The target was the transcriptional repressor NrdR, with the sequence: MRCPNCNSLDTQVKDSRPTEDSSVIRRRRVCVACNFRFTTFERVQLRELTVIKRNGRRVPFDRDKLMRSVQISLRKRQVEPERVEKMVSTIVRELETGGEAEISSEVIGETVMEHLRTLDDVAYVRFASVYRNFREAKDFADVLGELSGEEEARLAAIRK

The starting binder was a nanobody, numbered here sequentially along its chain: QVQLQESGGGLVQAGGSLRLSCTYSGQAFSILASGWFRQAPGKERETVATIDGVNGRTQYADAVKGRFTISRDNAKDTVYLEMNSLKPEDTAVYYCASKTILDMWDGFANWGQGTQVTVSS

Predicted starting complex, target first:
Amino acid sequence: MRCPNCNSLDTQVKDSRPTEDSSVIRRRRVCVACNFRFTTFERVQLRELTVIKRNGRRVPFDRDKLMRSVQISLRKRQVEPERVEKMVSTIVRELETGGEAEISSEVIGETVMEHLRTLDDVAYVRFASVYRNFREAKDFADVLGELSGEEEARLAAIRK
Amino acid sequence: QVQLQESGGGLVQAGGSLRLSCTYSGQAFSILASGWFRQAPGKERETVATIDGVNGRTQYADAVKGRFTISRDNAKDTVYLEMNSLKPEDTAVYYCASKTILDMWDGFANWGQGTQVTVSS
Repeated sequence: MRCPNCNSLDTQVKDSRPTEDSSVIRRRRVCVACNFRFTTFERVQLRELTVIKRNGRRVPFDRDKLMRSVQISLRKRQVEPERVEKMVSTIVRELETGGEAEISSEVIGETVMEHLRTLDDVAYVRFASVYRNFREAKDFADVLGELSGEEEARLAAIRK
Repeated sequence: QVQLQESGGGLVQAGGSLRLSCTYSGQAFSILASGWFRQAPGKERETVATIDGVNGRTQYADAVKGRFTISRDNAKDTVYLEMNSLKPEDTAVYYCASKTILDMWDGFANWGQGTQVTVSS
């Protein structure tokens, strides 16, 4: 594995452990050349996925891009990182087993929203507001009709 | 969507400084990345600096490293470009751009109108 700090190929695995659900192997590594320490994750990939963008062009699916979009929706939210990681892995598995190797960006966005709804209501509304282009209080009211009154109060603060 | 408004451009003497501002309106929480780009007459648009929305990491074009600083103020929904030691070669229209959740598979898709920066000898 190439060191992310100095680009040396002389790196060593110091510890390998499965994650709690055993679906990922976490490896702690050190660069011999510069002593930089870093962590790598090994995941099963069932197939290569292609994203069909809104303009019709095709790009490789990239798990990190999906994770970043989820992370932005969860900013200032207190959701355990392990729960987020598990959700993203579940989404990727659903896409890999869904029968299509080429998937529209719209379908991916809808899948993310479905999972966010069960993870964190605020993140769901943030993501949905962008994806569905909310412009008026009515659009927020439609989403709020699916949530508890307590959650409605919290959501009133997220339009910033 | 996200709407971008640039300010802070103008005429400045070589060696001088300017600070450009880019204010987001709409859904600023959705921004995955922000950047400053520039286009001089007869040249292609080029990246000047970018800042990551998740972790705040910055990247700079070689021509501006050490002279320009990109920063973000989330409380004001604003991204800045601090330009120091300006040179005539920095003369260009400067554009603010962003990448949102809708653009997660794309490059920067949301652009401001641009602000002129002119550096005189």

Nothing was measured in the laboratory: all structures and all effects on binding are computed predictions.

The first trial made the replacements G53V and V54I in the binder's CDR2 and L102I in CDR3. Versus the starting design, this variant was probably the weaker binder. V53 packed against the target's I72, which glycine had only grazed, but I54 kept the target's R68 and I72 while losing Q71. L102 had rested against the target's R54, V130 and Y131, whereas I102 reached only R54, perhaps because isoleucine branches closer to the backbone. The binder's L32 also lost its packing against the target's R68 and S69. The losses may have outweighed the gain, and the starting design remained the current lead.

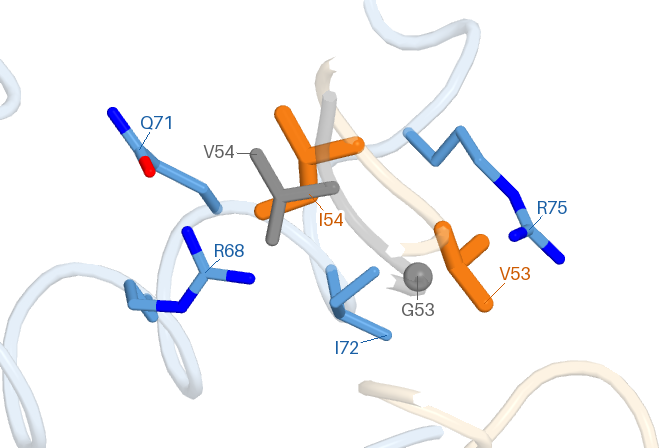
V54I and G53V near the target's R68, Q71, I72 and R75, with old side chains in gray, new ones in orange and target residues in blue. Only one of the repeated predictions is pictured each time, with dashes for its possible hydrogen bonds; the text goes by what most predictions agree on, which may be fewer bonds.

The second trial made L102F alone. Predicted affinity following this replacement turned out far lower. No reliable bound arrangement emerged, so there were no new contacts to compare with those of leucine. Phenylalanine is also hydrophobic, and its rigid ring may simply have fitted poorly beside the target's V130 and Y131.

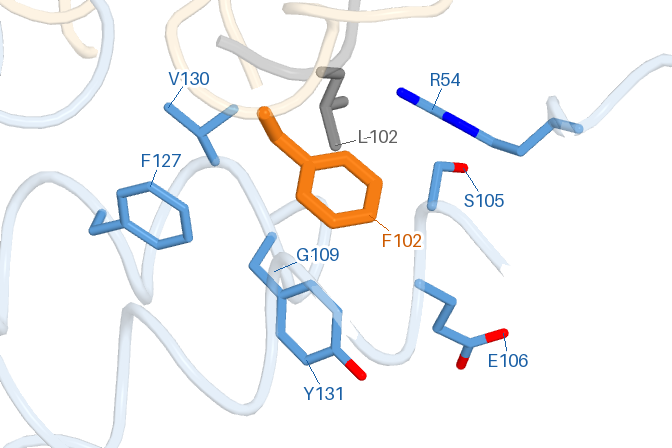
L102F with the target's R54, S105, E106, G109, F127, V130 and Y131.

The third trial combined D52R and G53L in CDR2 with L102Q. Binding was expected to decrease sharply relative to the current lead, and the binder could not be placed with confidence. Its D52 had formed a salt bridge with the target's R68, so arginine would have set like charges together. Leucine added bulk where glycine had none, and glutamine brought a polar amide to the largely nonpolar surface of the target's V130 and Y131. Any of these could have been responsible.

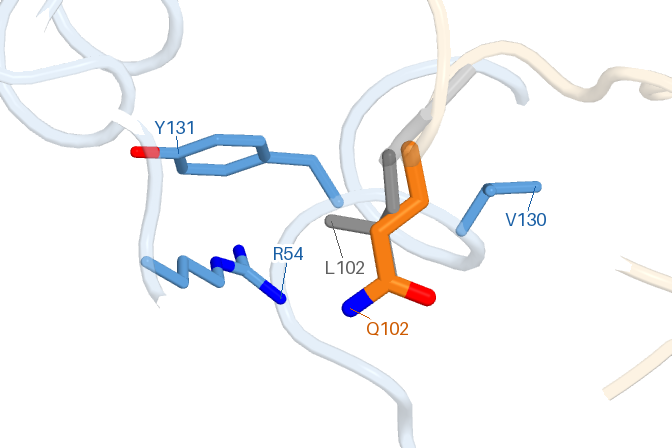
L102Q with the target's R54, V130 and Y131.

The fourth trial made S30T in CDR1. The variant's affinity probably sank below that of the current lead. Serine had lightly brushed the target's I72 and V130, and threonine, with its extra methyl group, packed against V130. That closer contact did not explain the decline, and the replacement was dropped.

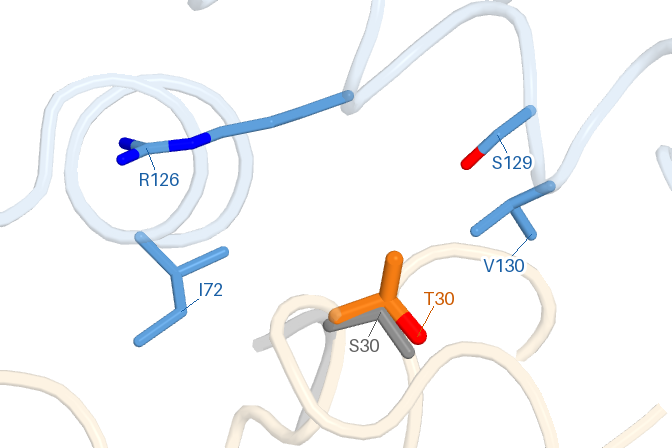
S30T with the target's I72, R126, S129 and V130.

The fifth trial changed each binding loop, with A28T, V54F and W105F. The predicted effect on binding was unfavorable. Binder position 28 had no persistent target contact before or after. F54 kept the target's Q71 and I72 but lost R68. W105 had lain among the target's V51, K53, F61, D62, K65 and I108, and the smaller F105 retained all of these except K53. Tryptophan may have filled this site more completely, although its contribution could not be separated from the other changes.

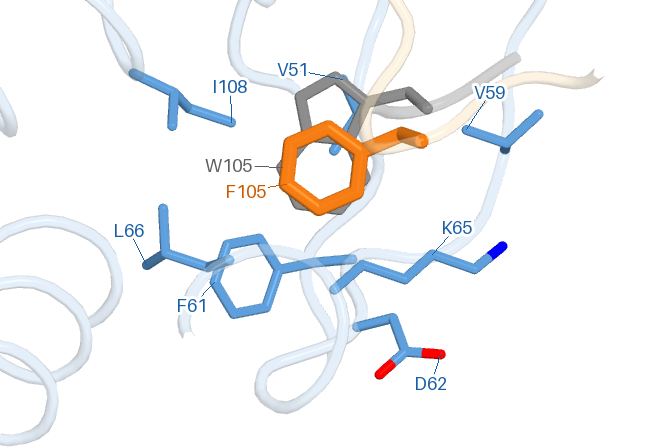
W105F with the target's V51, V59, F61, D62, K65, L66 and I108.

The sixth trial introduced F29H and L32K in CDR1, together with D52N. Versus the current lead, this variant was probably a much weaker binder, and it had no dependable position on the target. F29 had packed against the target's R126 and V130. L32 had packed against the target's R68, S69 and I72, with a backbone hydrogen bond to R68. Histidine and lysine made both binder positions more polar, while asparagine removed the charge that paired with R68. Lysine near that arginine, with no aspartate to offset it, was one plausible source of trouble.

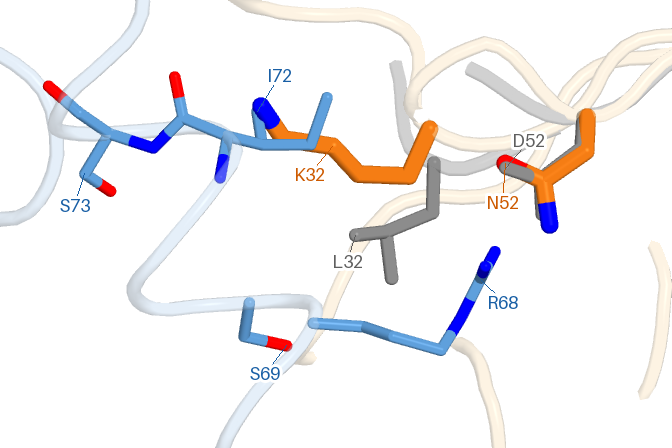
L32K and D52N, laid onto the earlier design's pose, with the target's R68, S69, I72 and S73.

The seventh trial made L32F, V54N and, in CDR3, D106E. Predicted affinity turned out lower. F32 preserved leucine's packing partners but lost the backbone hydrogen bond to the target's R68. N54 stayed against the target's I72 and hydrogen-bonded to Q71, but no longer packed against R68 or Q71. The longer glutamate moved its salt bridge from the target's K53 to R54, packed against both, and formed hydrogen bonds to the target's S105 and R54 backbone.

Elsewhere, the binder's G53 gained a backbone hydrogen bond to the target's R75 and its L102 reached the target's F127, while its W105 lost the target's K53. The added polar contacts may not have repaid the cost of stripping water from those groups. The starting design was still the current lead.

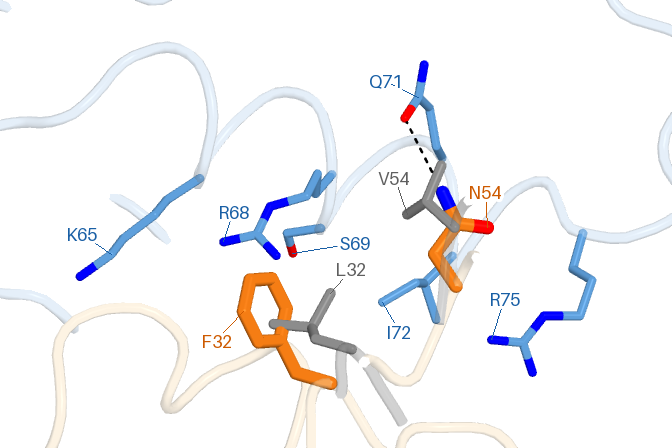
L32F and V54N with the target's K65, R68, S69, Q71, I72 and R75.

The eighth trial combined F29V and I31L in CDR1 with L102W. Binding was expected to increase relative to the current lead. V29 kept the target's R126 but gave up V130, and L31 remained peripheral, skimming the target's I72 and now R75. The greatest change in contacts was at binder position 102. Tryptophan left the target's R54, retained V130 and Y131, and extended to E106, G109, E110, M113, F127 and F134. It also formed a hydrogen bond to the backbone of F127.

The binder shifted on the target as well. Its Q1 packed against the target's R132 and made a backbone-to-backbone hydrogen bond with S129, and its V2 backbone bonded to the target's N133. Meanwhile, the binder's Q27 lost the target's S129 and V130, and its V54 lost the target's Q71. An indole offers both a broad nonpolar face and a hydrogen-bond donor, which phenylalanine lacks, so W102 was a plausible source of the gain, though it was not tested alone. All three replacements were carried forward in the new current lead.

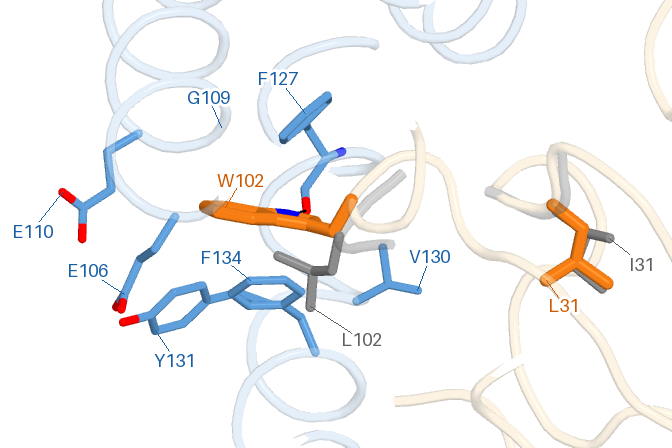
L102W and I31L, with the old binder laid onto the new pose, and the target's E106, G109, E110, F127, V130, Y131 and F134 drawn.

The ninth trial made I101F in CDR3. The variant's affinity probably fell far below that of the current lead, and no trustworthy complex was obtained. I101 had been enclosed by the target's I72, S73, R126, F127 and V130, with its backbone hydrogen-bonded to S69. A site bounded by helical residues on both sides may have had little room for an aromatic ring.

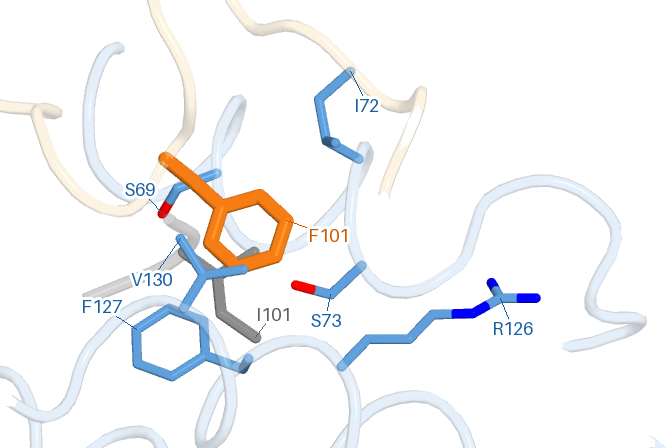
I101F with the target's S69, I72, S73, R126, F127 and V130.

The tenth trial brought together S30R, L32F and I101L. The predicted effect on binding was strongly unfavorable, and the binder's placement was again uncertain. Arginine put a long, charged side chain where serine had packed against the target's V130, and phenylalanine enlarged the residue facing the target's R68, S69 and I72. Leucine preserved the volume of I101 but moved its branch point, which could matter in a close-fitting site. The result did not single out a cause.

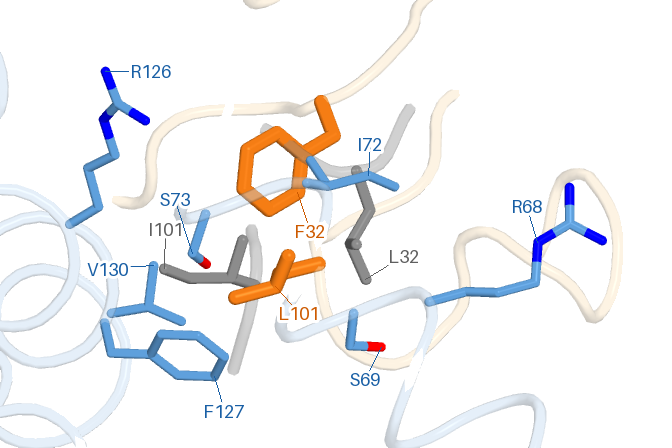
I101L and L32F with the target's R68, S69, I72, S73, R126, F127 and V130.

The eleventh trial made V54L in CDR2. Versus the current lead, this variant was probably the stronger binder. Valine and leucine both packed against the target's I72, so the contacts alone did not account for the gain. Leucine's longer reach may have covered that hydrophobic side chain better. Isoleucine and phenylalanine had appeared here only alongside other changes and before the binder shifted, so they offered no direct comparison. V54L was retained in the current lead.

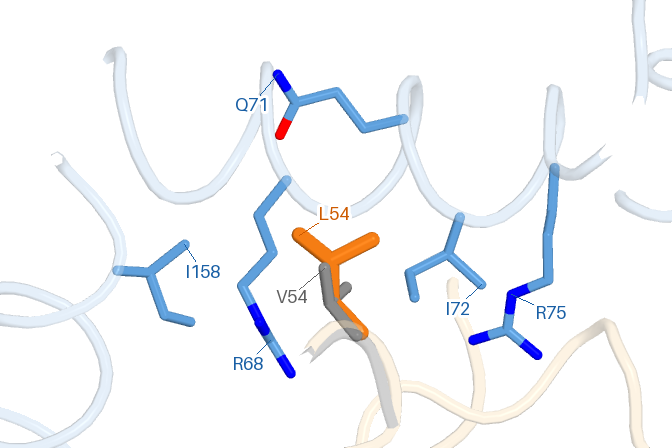
V54L, with the old binder laid onto the new pose, and the target's R68, Q71, I72, R75 and I158 drawn.

The twelfth trial combined D52R and L54G with G107E in CDR3. Predicted affinity turned out far lower, with no credible binding geometry. The charge reversal again removed the partner of the target's R68, and glycine removed the side chain that had covered the target's I72. Glutamate added bulk and charge where the binder had only just met the target's G145. Each change was a possible liability.

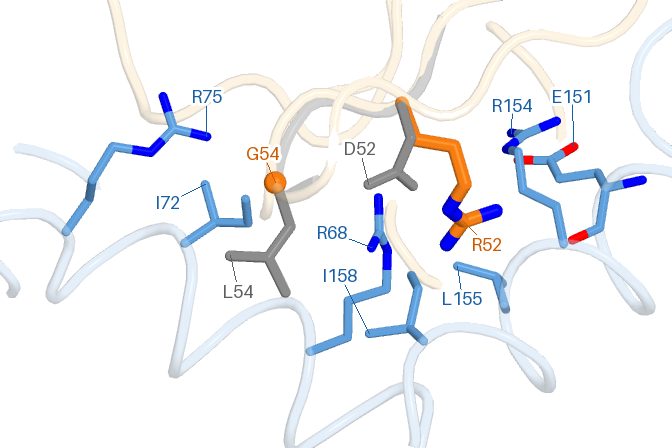
L54G and D52R, laid onto the earlier design's pose, with the target's R68, I72, R75, E151, R154, L155 and I158.

The thirteenth trial made L31I, G53L and W102L. Binding was expected to decrease greatly relative to the current lead, and the complex could not be modelled reliably. Restoring leucine at binder position 102 gave up the indole's broad packing and its means of bonding to the target's F127 backbone. Yet the starting design had found a bound position with both I31 and L102, which cast suspicion on G53L too. The backbone of G53 was hydrogen-bonded to the target's R75 in the current lead, and leucine might have disturbed that approach.

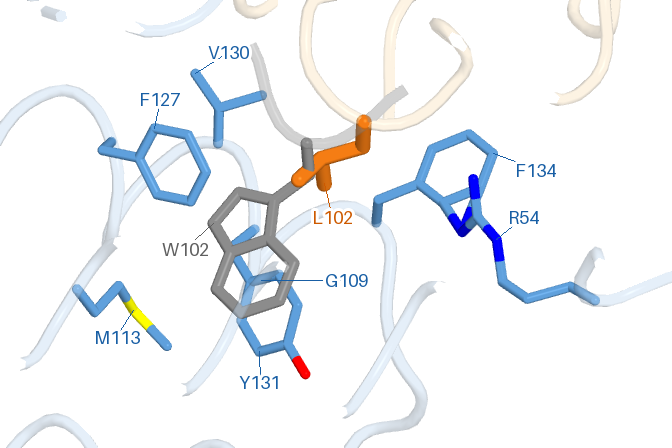
W102L with the target's R54, G109, M113, F127, V130, Y131 and F134.

The fourteenth trial introduced S30R, L31F and D52E. The variant's affinity probably dropped far below that of the current lead, and its contacts could not be established. The binder's S30 had packed against the target's V130 and hydrogen-bonded to the R126 backbone, an arrangement that arginine might not fit. F31 added bulk at a marginal contact with the target's I72 and R75. Glutamate kept the charge needed for the target's R68 but lengthened its reach. Conserving that charge was not enough to sustain this combination.

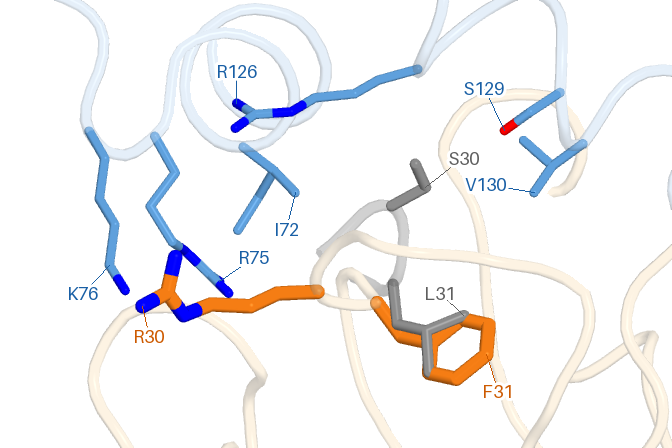
S30R and L31F, laid onto the earlier design's pose, with the target's I72, R75, K76, R126, S129 and V130.

The fifteenth trial made I101V alone. The predicted effect on binding was strongly unfavorable. Valine kept the backbone hydrogen bond to the target's S69 and the packing against S69, I72 and F127, but no longer reached V130. The binder shifted, its Q1 and V2 lost their hydrogen bonds to the target's S129 and N133, and its W102 lost the target's M113. Removing a single carbon thus appeared to loosen contacts well beyond the replaced residue. Together with I101F, this suggested a site closely matched to isoleucine.

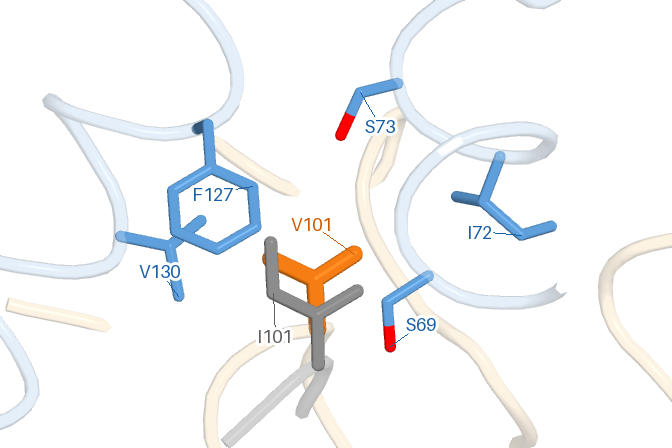
I101V, with the old binder laid onto the new pose, and the target's S69, I72, S73, F127 and V130 drawn.

The best design overall came from the eleventh trial and carried F29V, I31L, V54L and L102W. It was predicted to bind far better than the starting nanobody, with moderate confidence in its modelled interface. Its sequence was: QVQLQESGGGLVQAGGSLRLSCTYSGQAVSLLASGWFRQAPGKERETVATIDGLNGRTQYADAVKGRFTISRDNAKDTVYLEMNSLKPEDTAVYYCASKTIWDMWDGFANWGQGTQVTVSS

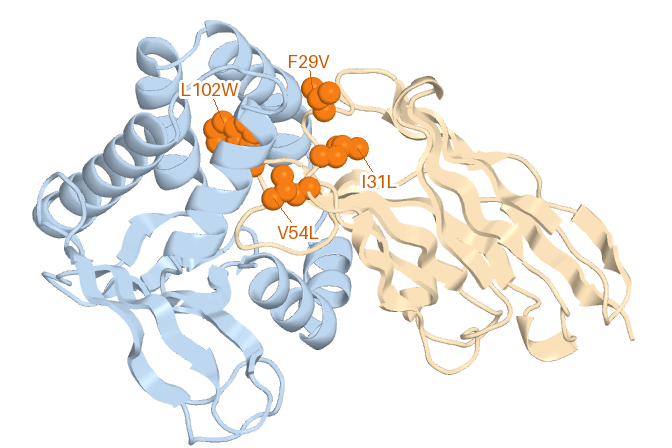
The whole final complex, with the target in pale blue, the binder in pale orange and the side chains that differ from the start as orange spheres.

Against NrdR, the predictions favored a closely fitted hydrophobic core in the binder's CDR3. Isoleucine at 101 bridged the target's S69 and I72 on one side and F127 and V130 on the other, and both valine and phenylalanine fared far worse. Tryptophan at 102 combined extensive packing with a hydrogen bond to the target's F127 backbone. The binder's M104 covered the target's L66 and S69, and its W105 lay against the target's V51, F61, K65 and I108.

Around that core, the favored design set leucines at binder positions 32 and 54 against the target's I72, and kept the small S30 and G53 for hydrogen bonds near the target's surface. Acidic side chains met the target's arginines, with the binder's D52 paired to R68 and its D103 and D106 to R54. The predictions argued against resizing I101 or placing threonine at 30 or phenylalanine at 102. Less directly, since these changes came only in combinations, they discouraged replacing D52, adding bulk at 53 or introducing positive charge at 30 or 32. Throughout, they favored side chains whose shape suited the site over those that merely added size or polar contacts.